The binder covers one edge of the target. Along it, a run of strand residues alternates between greasy side chains and glycines, flanked by polar loops with an aspartate, several asparagines and exposed aromatic rings. The target is an outer membrane protein from Acetobacter, possibly only one domain of it. The binder is a 70-residue miniprotein. Every structure described here was modelled, and whether a mutation helped, hurt or left binding alone was judged by computation, not at the bench.

Target sequence: MADDVTTVSTNTSWTNYNGGGTQSTDTPPDNATAGLGTGPTLNVTNGALLKIAGYLNLNAATINITDGATVSVVPGFLGAGGDITNAAGGTINIDGGTLTVSNQFNGNQAVYNITNGTLSVGNDFNGNQAVYNIYKGGVLGPVRS

Starting binder sequence: MSEYEQVINIKIDGYKVNLTMRKNALPYFEVDDDGNLEIYDKDFKLLISVDPSATDQEVIDKINKIKKKD

Predicted structure:
Amino acid sequence: MADDVTTVSTNTSWTNYNGGGTQSTDTPPDNATAGLGTGPTLNVTNGALLKIAGYLNLNAATINITDGATVSVVPGFLGAGGDITNAAGGTINIDGGTLTVSNQFNGNQAVYNITNGTLSVGNDFNGNQAVYNIYKGGVLGPVRS
Amino acid sequence: MSEYEQVINIKIDGYKVNLTMRKNALPYFEVDDDGNLEIYDKDFKLLISVDPSATDQEVIDKINKIKKKD
Repeated sequence: MADDVTTVSTNTSWTNYNGGGTQSTDTPPDNATAGLGTGPTLNVTNGALLKIAGYLNLNAATINITDGATVSVVPGFLGAGGDITNAAGGTINIDGGTLTVSNQFNGNQAVYNITNGTLSVGNDFNGNQAVYNIYKGGVLGPVRS
Repeated sequence: MSEYEQVINIKIDGYKVNLTMRKNALPYFEVDDDGNLEIYDKDFKLLISVDPSATDQEVIDKINKIKKKD
């Protein structure tokens, strides 16, 4: 069963993204969490920059980053976060886009598909339970110092 | 293996690779527009390059020989 679909096609700033999780933080603005065991879809496209100043909690969501768009996860309130996290897996599809995680990448049980685009990790890469599919033009690597 | 080492599963243009690495020493994994698999250390020094004509086993063998540190 499909959950909500959110499309970001202009430059946007959020404090968190909480995919299919049970509770978003009390920091505006973020997407509402999806119901139990289902995951929403987040599309970031049209060259947009989506800045998430805190945590990207994947939680069974599907995130599509396309058409030159960028998702940038950076530290938020009091310097906290800059992390990708998740408790229930999910999928990130990069197809002509970029995902940058400034601090910790926690891949957990998710799948990351990278075509003609980049997934960059600033500090720790805790990726041992996830799958990374790298296709033509795809890059997985550290953020340059 | 130390508490900071992990084994990750990477599929690069269809080739499955299991790498042991430290969490703060992620190399660059790149598939270029011609389908070449290129792996660089964190200082952008090339570690391997494999063209798309290689057999699955040749790719796996080359990738598993990657020496990784910072």

In the starting model, two binder strands did most of the work. In strand 1, Gln6 hydrogen-bonded through its side chain to the backbone of the target's Phe125, Gly127 and Asn128, Ile8 and Ile10 lay against Phe125, Tyr132 and Ile134, and the backbones of Asn9 and Lys11 paired with the target's backbone. In strand 3, Phe29 and Val31 bonded backbone to backbone with target residues Leu140, Gly137 and Gly138. Loop residues Lys23 and Leu26 reached Asp124, Val121 and Pro142. This starting design was the first reference.

## Candidate 1: Ile12→Trp

Following Ile12→Trp, near the end of binder strand 1, the complex with the target was predicted to be far more stable. Ile12 had rested against the target's Ile134. Trp12 touched that residue only lightly, so the gain did not come from a larger direct contact there. Elsewhere, the binder's Met21 now met the target's Phe125, while Ile8 lost Gly127. Perhaps the large aromatic ring helped mostly within the binder, but the contacts do not settle it. The mutation was carried forward, and the Trp12 design became the reference.

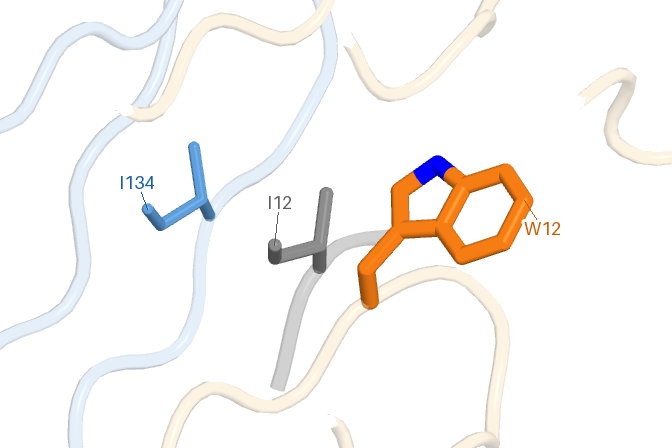
Close-up of Ile12→Trp, with the old side chain in gray, the new one in orange and the target's Ile134 in blue. The close-ups each come from a single predicted structure, whose polar contacts are dashed; the description keeps to bonds found in a majority of the models.

## Candidate 2: Val31→Trp and Phe44→Asp

The Val31→Trp, Phe44→Asp double mutant was predicted to bind the target far less avidly than the reference. Val31, in strand 3, had lain against the target's Ile134, Tyr135 and Lys136, with its backbone bonded to Gly137 and Gly138. Phe44, in a loop, had covered Arg144. The model of the mutant was too uncertain to show what replaced these contacts. Tryptophan is much bulkier than valine, and may not have fitted, but the two mutations came together and the blame cannot be divided. The reference stood.

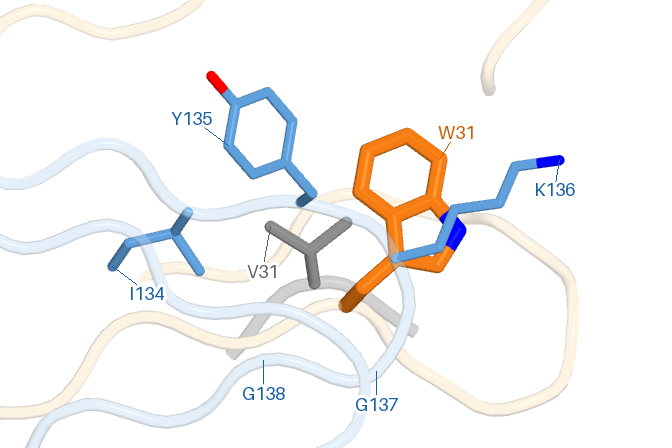
Close-up of Val31→Trp, laid onto the earlier design's pose, with the target's Ile134, Tyr135, Lys136, Gly137 and Gly138.

## Candidate 3: Pro27→Val

The interface score for Pro27→Val against the target was likely much worse than that of the reference. Pro27 sits in the loop leading into strand 3, where it only grazed the target's Leu140, Gly141 and Pro142. Val27 grazed the same three residues. What did change was nearby: the binder's Lys23 lost its salt bridge with the target's Asp124. Losing that pairing of opposite charges may have contributed, though it hardly seems enough to explain so large a drop. Pro27 stayed in the reference.

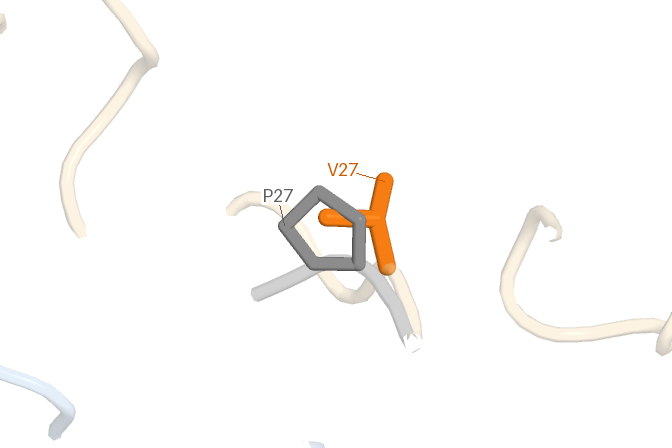
Close-up of Pro27→Val, with no target residue near enough to be drawn.

## Candidate 4: Glu5→Asp and Val7→Phe

The outcome of Glu5→Asp with Val7→Phe was a large predicted loss of binding to the target. Glu5, in the loop before strand 1, had no lasting contact with the target, and neither did Asp5. Val7, on strand 1, had made slight contact with the target's Asn128; Phe7 brushed Gly127 as well. The neighbors fared worse. Gln6 lost its hydrogen bond to the backbone of Asn128 and its packing there, and Lys23 drew away from Asp124. The bulkier Phe7 may have disturbed Gln6, but the pair was tested together. Neither mutation was kept.

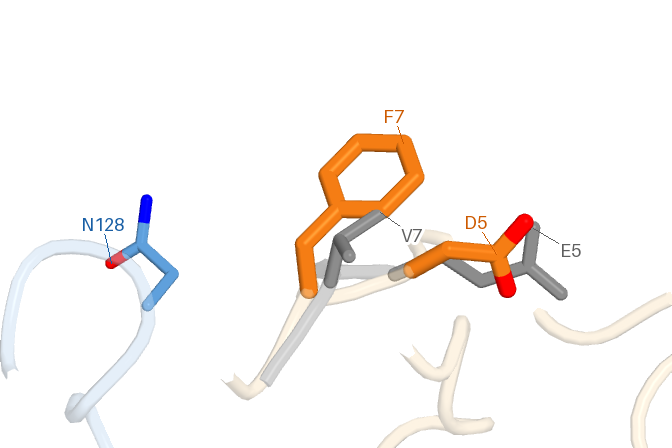
Close-up of Val7→Phe and Glu5→Asp, with the target's Asn128.

## Candidate 5: Gln6→Leu and Phe44→Met

As long as Gln6→Leu and Phe44→Met were included, the binder was expected to fall far behind the reference. Gln6, on strand 1, had used its side chain to hydrogen-bond to the backbone of the target's Phe125, Gly127 and Asn128. Leu6 kept no lasting contact at all. Met44, by contrast, still covered Arg144 as Phe44 had. Ile8, Ile10 and Lys11 also lost contacts, with Phe125, Tyr132 and Val131 respectively. Leucine's side chain cannot hydrogen-bond, which probably mattered, although Met44 was not tested alone. The reference did not change.

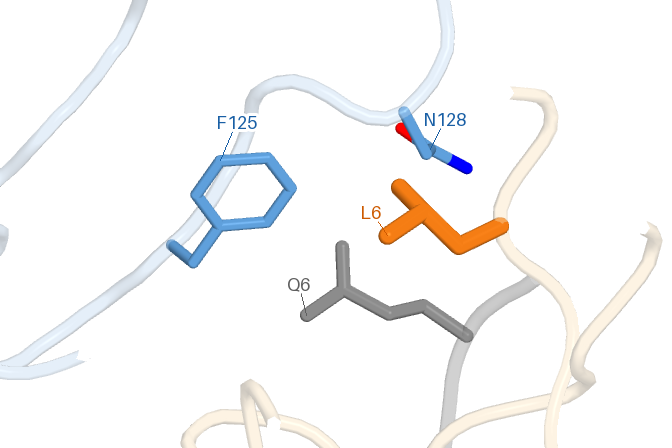
Close-up of Gln6→Leu, with the target's Phe125 and Asn128.

## Candidate 6: Lys11→Tyr

Following Lys11→Tyr, the complex with the target was predicted to be about equally stable. Lys11, in strand 1, had lain along the target's Val131 and Asn133, with its backbone hydrogen-bonded to that of Tyr132 and Ile134. Tyr11 did all of this too, and Ile8 picked up Gly127. A long side chain with a polar end could evidently be swapped for an aromatic one with a hydroxyl without upsetting the model. With no clear gain, the mutation was not carried forward, and Lys11 remained.

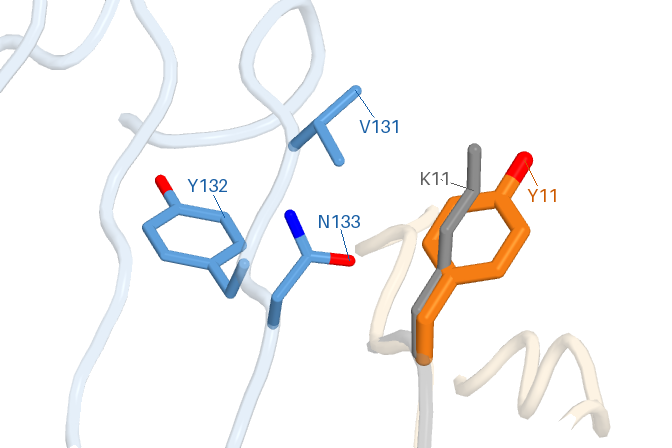
Close-up of Lys11→Tyr, with the target's Val131, Tyr132 and Asn133.

## Candidate 7: Val7→Thr and Trp12→Val

The Val7→Thr, Trp12→Val mutant was predicted to bind the target far less avidly than the reference. Both positions are on strand 1, and both touched the target lightly before and after: residue 7 at Asn128, residue 12 at Ile134. The larger shifts lay elsewhere. Met21 lost Phe125, Phe29 lost Ile134, and Ile8 exchanged Tyr132 for Gly127. Valine is far smaller than tryptophan, so the lost bulk at position 12 is a reasonable suspect, but Thr7 cannot be cleared. Trp12 and Val7 were retained.

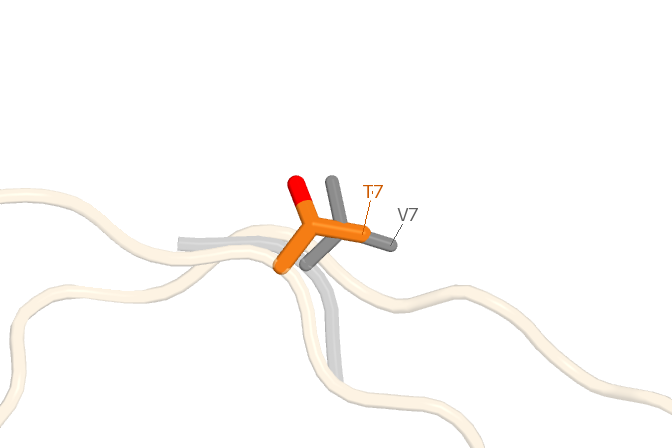
Close-up of Val7→Thr, with no target residue near enough to be drawn.

## Candidate 8: Ile10→Pro and Leu26→Phe

The interface score for Ile10→Pro with Leu26→Phe against the target was likely much worse than that of the reference. Ile10, in the middle of strand 1, had packed against the target's Tyr132 and Ile134. Leu26, in a loop, had touched Val121, Phe125, Gly141 and Pro142. The mutant's pose was too unsure for its new contacts to be read. Proline's rigid ring often disrupts strands, so Pro10 may well have done harm; Phe26 might have added to it. The reference carried on unaltered.

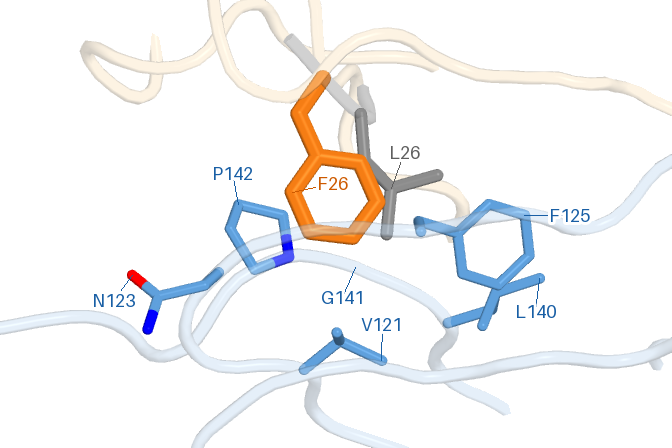
Close-up of Leu26→Phe, with the target's Val121, Asn123, Phe125, Leu140, Gly141 and Pro142.

## Candidate 9: Lys11→Phe and Val31→Leu

The outcome of Lys11→Phe with Val31→Leu was a large predicted loss of binding to the target. Lys11 had lined Val131 and Asn133 from strand 1, while Val31 had met Ile134, Tyr135 and Lys136 from strand 3. Both had also paired with the target through their backbones. Once more the model gave no dependable placement for the new residues. An aromatic ring at position 11 had been tolerated as tyrosine, which shifts some suspicion toward Leu31, but phenylalanine lacks tyrosine's hydroxyl, and the question stays open. Neither mutation was adopted.

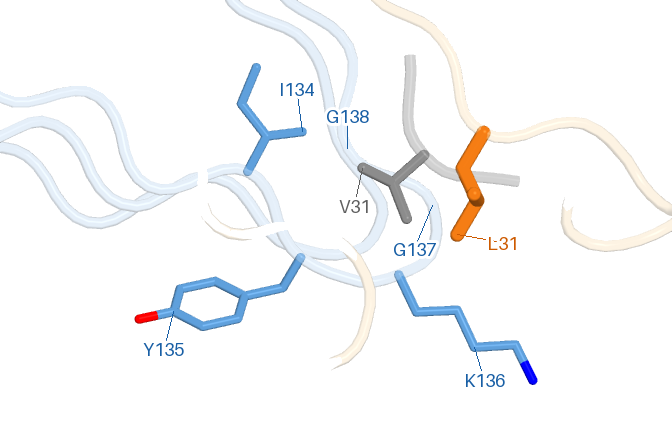
Close-up of Val31→Leu, with the target's Ile134, Tyr135, Lys136, Gly137 and Gly138.

## Candidate 10: Ile10→Thr

As long as Ile10→Thr was included, the binder was expected to underperform the reference by a wide margin. Ile10, on strand 1, had rested on both Tyr132 and Ile134 of the target. Thr10 held on to Ile134 but lost Tyr132. Gln6, on the same strand, also lost its hydrogen bonds to the backbone of Gly127 and Asn128. Threonine is smaller and more polar than isoleucine, which probably suits these greasy neighbors less well. This mutation stood alone, so the predicted loss belongs to it. Ile10 was kept.

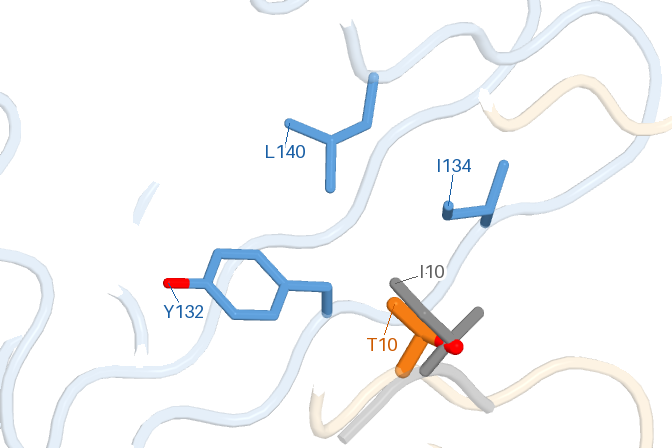
Close-up of Ile10→Thr, with the target's Tyr132, Ile134 and Leu140.

## Candidate 11: Lys11→Tyr and Phe29→Ile

Following Lys11→Tyr together with Phe29→Ile, the complex with the target was predicted to be more stable, a plain gain. Tyr11, on strand 1, repeated the contacts of Lys11 with Val131 and Asn133 and its backbone pairing. Ile29, on strand 3, likewise kept Phe29's packing on Ile134 and Leu140 and its backbone hydrogen bond to Leu140. Leu26 now reached Leu140, and Ile8 traded Tyr132 for Gly127. Since Lys11→Tyr alone had made no real difference, the gain appears to depend on Ile29, perhaps because its smaller side chain let Leu26 in. Both mutations were carried forward, giving a new reference.

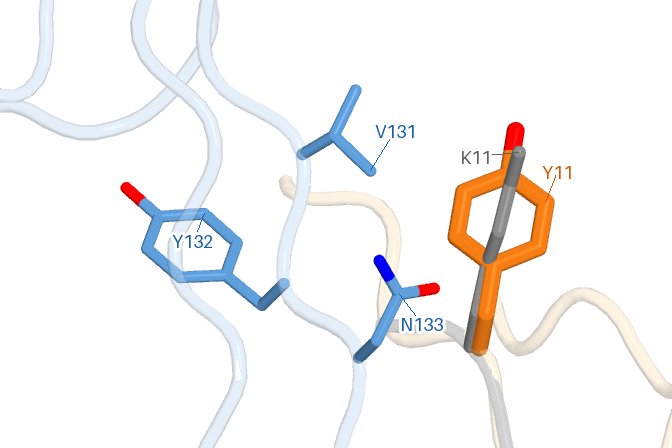
Close-up of Lys11→Tyr, with the target's Val131, Tyr132 and Asn133.

## Candidate 12: Tyr11→Arg

The Tyr11→Arg mutant was predicted to bind the target about as well as the reference. Arg11, on strand 1, covered Val131 and Asn133 just as Tyr11 had, and its backbone still paired with Tyr132 and Ile134. Ile8 also regained Tyr132. A charged side chain thus took the place of an aromatic one with little predicted effect, presumably because both are long enough to lie across the same two residues. Tyr11 stayed in the reference.

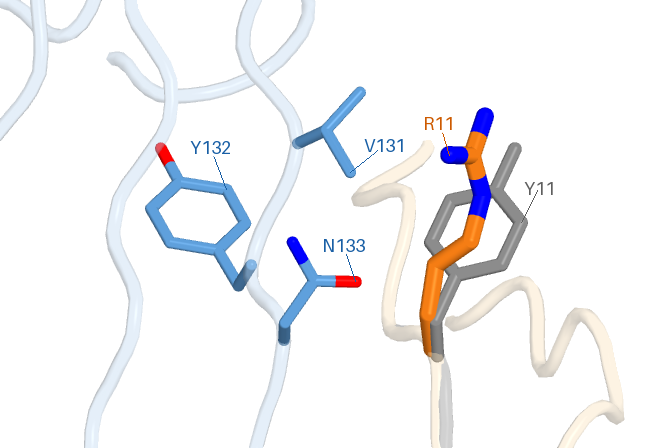
Close-up of Tyr11→Arg, with the target's Val131, Tyr132 and Asn133.

## Candidate 13: Ile8→Val

The interface score for Ile8→Val against the target was likely about equal to that of the reference. Ile8, early in strand 1, had lain against the target's Phe125 and Gly127. Val8 kept Phe125 and met Tyr132 in place of Gly127. Valine is slightly smaller but just as greasy, which may be why the exchange cost nothing noticeable. The reference retained Ile8.

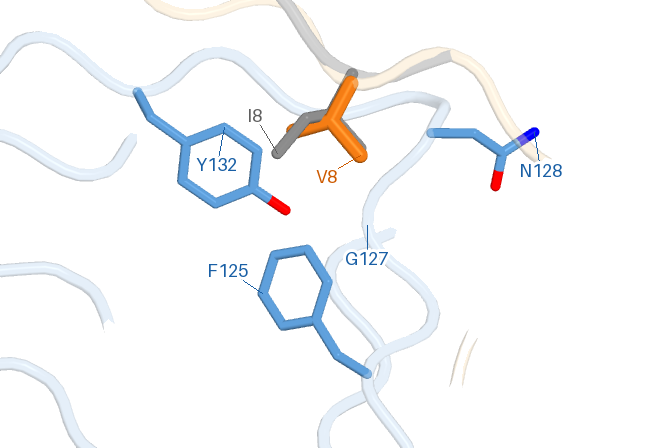
Close-up of Ile8→Val, with the target's Phe125, Gly127, Asn128 and Tyr132.

## Candidate 14: Glu5→Asp and Val7→Phe

The outcome of Glu5→Asp with Val7→Phe, now made in the Tyr11, Ile29 reference, was no real predicted change in binding to the target. Residue 5 again had no lasting contact, and Phe7 touched Asn128 as lightly as Val7 had. This same pair had brought a large predicted loss in the earlier reference, where Gln6 and Lys23 gave up contacts. Here they did not. The effect therefore depended on the surrounding design, though the contacts do not show why. The reference was left unchanged.

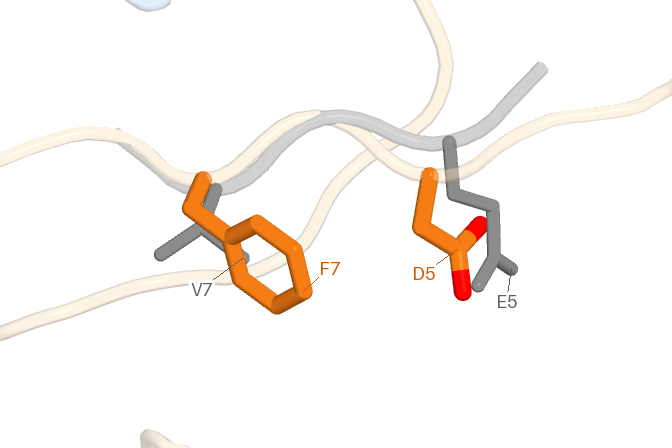
Close-up of Val7→Phe and Glu5→Asp, with no target residue near enough to be drawn.

## Candidate 15: Gln6→Ile

As long as Gln6→Ile was included, the binder was expected to trail the reference badly. Gln6 had hydrogen-bonded through its side chain to the backbone of the target's Phe125, Gly127 and Asn128. Ile6, at the same place on strand 1, still packed on Phe125 and Asn128 but made none of those bonds. Ile8 lost Gly127, Ile10 lost Tyr132, and the backbone bond between Lys23 and Phe125 disappeared. Isoleucine offers bulk without polarity, and bulk alone apparently was not enough. Gln6 remained.

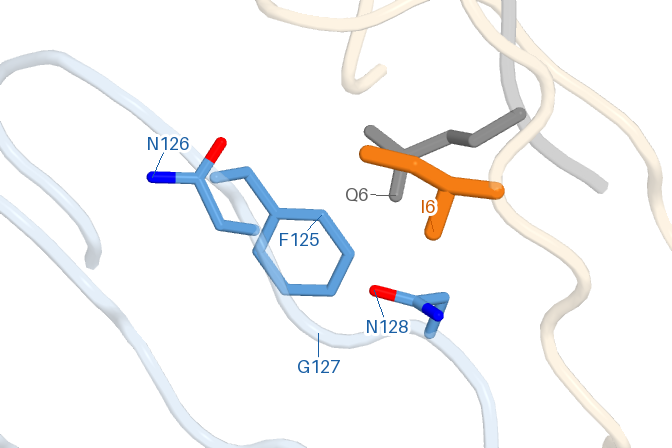
Close-up of Gln6→Ile, with the target's Phe125, Asn126, Gly127 and Asn128.

## Candidate 16: Glu30→Ser

Following Glu30→Ser, the complex with the target was predicted to be about equally stable. Glu30, on strand 3, had rested on the target's Val139, and the much smaller Ser30 still did. Glutamate's charge had no partner among the target contacts, so its removal probably gave up little. Glu30 was kept in the reference.

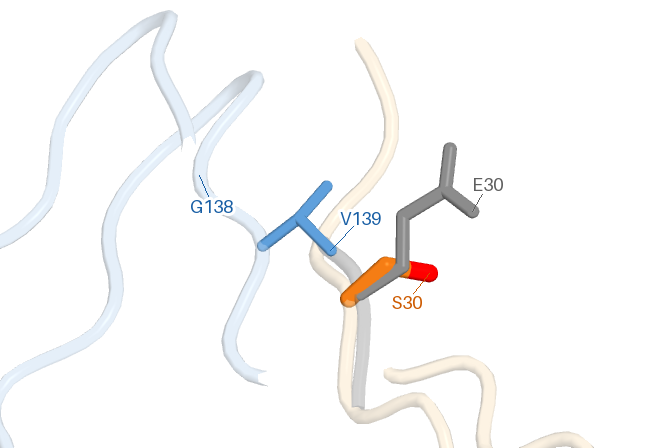
Close-up of Glu30→Ser, with the target's Gly138 and Val139.

## Candidate 17: Ala25→Ile and Asp32→Lys

The Ala25→Ile, Asp32→Lys mutant was predicted to bind the target less avidly than the reference, a clear loss though not among the largest. Residue 25, in a loop, had no lasting contact with the target before or after. Residue 32, at the end of strand 3, only skimmed Lys136 and Gly137 in both versions. The losses lay nearby: Lys23 gave up its packing and salt bridge with Asp124, and Ile8 lost Gly127. Losing that charge pair may have mattered, but which mutation caused it was unclear. The reference held.

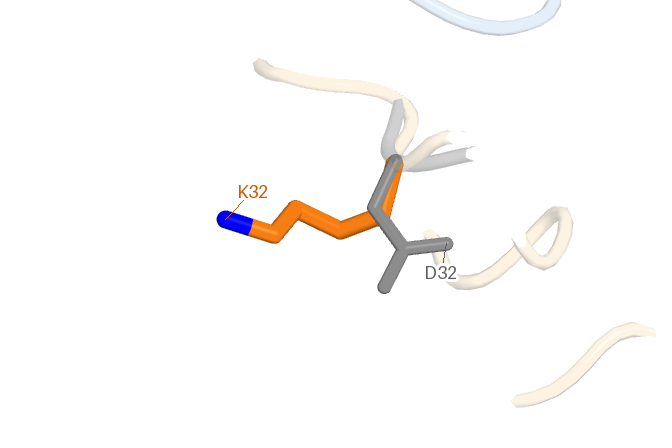
Close-up of Asp32→Lys, with no target residue near enough to be drawn.

## Candidate 18: Glu5→Asp and Asp32→Lys

The interface score for Glu5→Asp with Asp32→Lys against the target was likely about equal to that of the reference. Asp5 made no lasting contact, and Lys32 skimmed Lys136 and Gly137 as Asp32 had. This time Lys23 and Ile8 kept their contacts. Since Lys32 was tolerated here, Ala25→Ile becomes the likelier source of the previous candidate's loss, though it was never tested alone. The reference did not move.

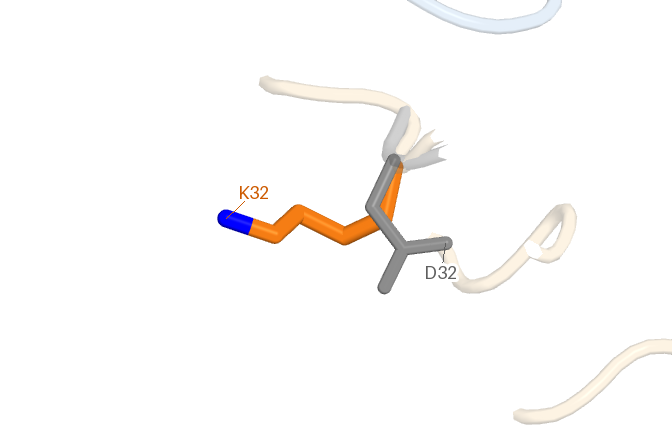
Close-up of Asp32→Lys, with no target residue near enough to be drawn.

## Candidate 19: Glu30→Tyr

The outcome of Glu30→Tyr was no real change in predicted binding to the target. Tyr30, on strand 3, lay against Val139, as Glu30 had. Serine, glutamate and tyrosine, which differ greatly in size and polarity, thus all performed alike here, which suggests that this position asks little of its side chain. Glu30 stayed.

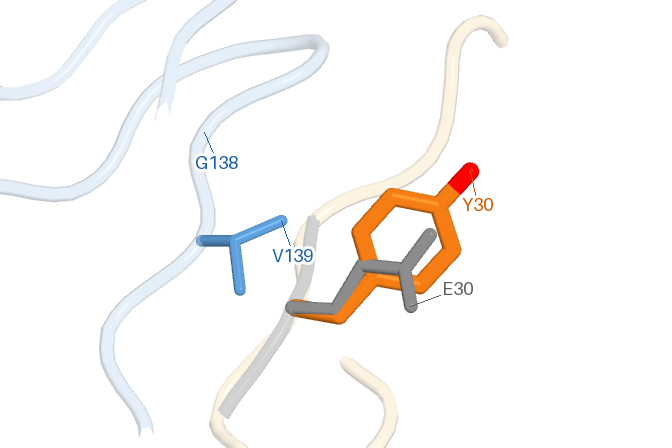
Close-up of Glu30→Tyr, with the target's Gly138 and Val139.

## The best design and what the target wants

The best design was the one from candidate 11, which carries Trp12, Tyr11 and Ile29. It was predicted to bind far better than the starting design, with a confidently modelled interface.

Final binder sequence: MSEYEQVINIYWDGYKVNLTMRKNALPYIEVDDDGNLEIYDKDFKLLISVDPSATDQEVIDKINKIKKKD

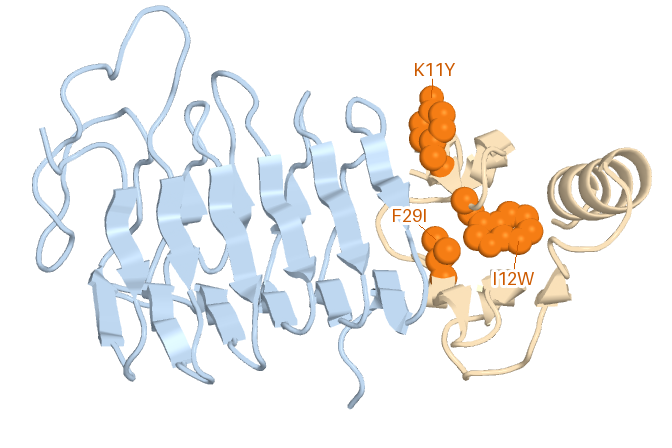
The whole final complex, with the target in pale blue, the binder in pale orange and the side chains that differ from the start as orange spheres.

The predictions favor a binder that keeps strand 1 closely matched to the target. Position 6 wants a polar side chain able to hydrogen-bond to the backbone around Phe125, Gly127 and Asn128: glutamine served, while isoleucine alone, and leucine in a pair, came with large predicted losses. Position 10 wants a greasy side chain against Tyr132 and Ile134; threonine was costly on its own, and proline did badly in a pair. Position 8 accepts isoleucine or valine.

At position 12, tryptophan brought a large predicted gain over isoleucine despite its slight contact with the target. Its replacement by valine coincided with a large loss, but Thr7 came along with it. Position 29 seems to favor isoleucine over phenylalanine, at least with Tyr11 present.

Other positions are forgiving. Lysine, tyrosine and arginine were interchangeable at position 11, while phenylalanine was seen only in a failed pair. Position 30 took glutamate, serine or tyrosine.

Some cautions are firmer than others. Replacing Pro27 with valine was predicted to be costly by itself, for reasons the contacts only partly show. Val31 is best left alone, since both of its replacements, tryptophan and leucine, appeared in pairs with large losses, but neither was isolated. The same doubt covers Phe26 and Ile25. Keeping Lys23 close to the target's Asp124 also looks wise, because that salt bridge vanished in two of the weaker candidates. Finally, Phe7 with Asp5 was harmful in one reference and harmless in another, a reminder that a mutation's predicted effect belongs to the design around it as much as to the residue itself.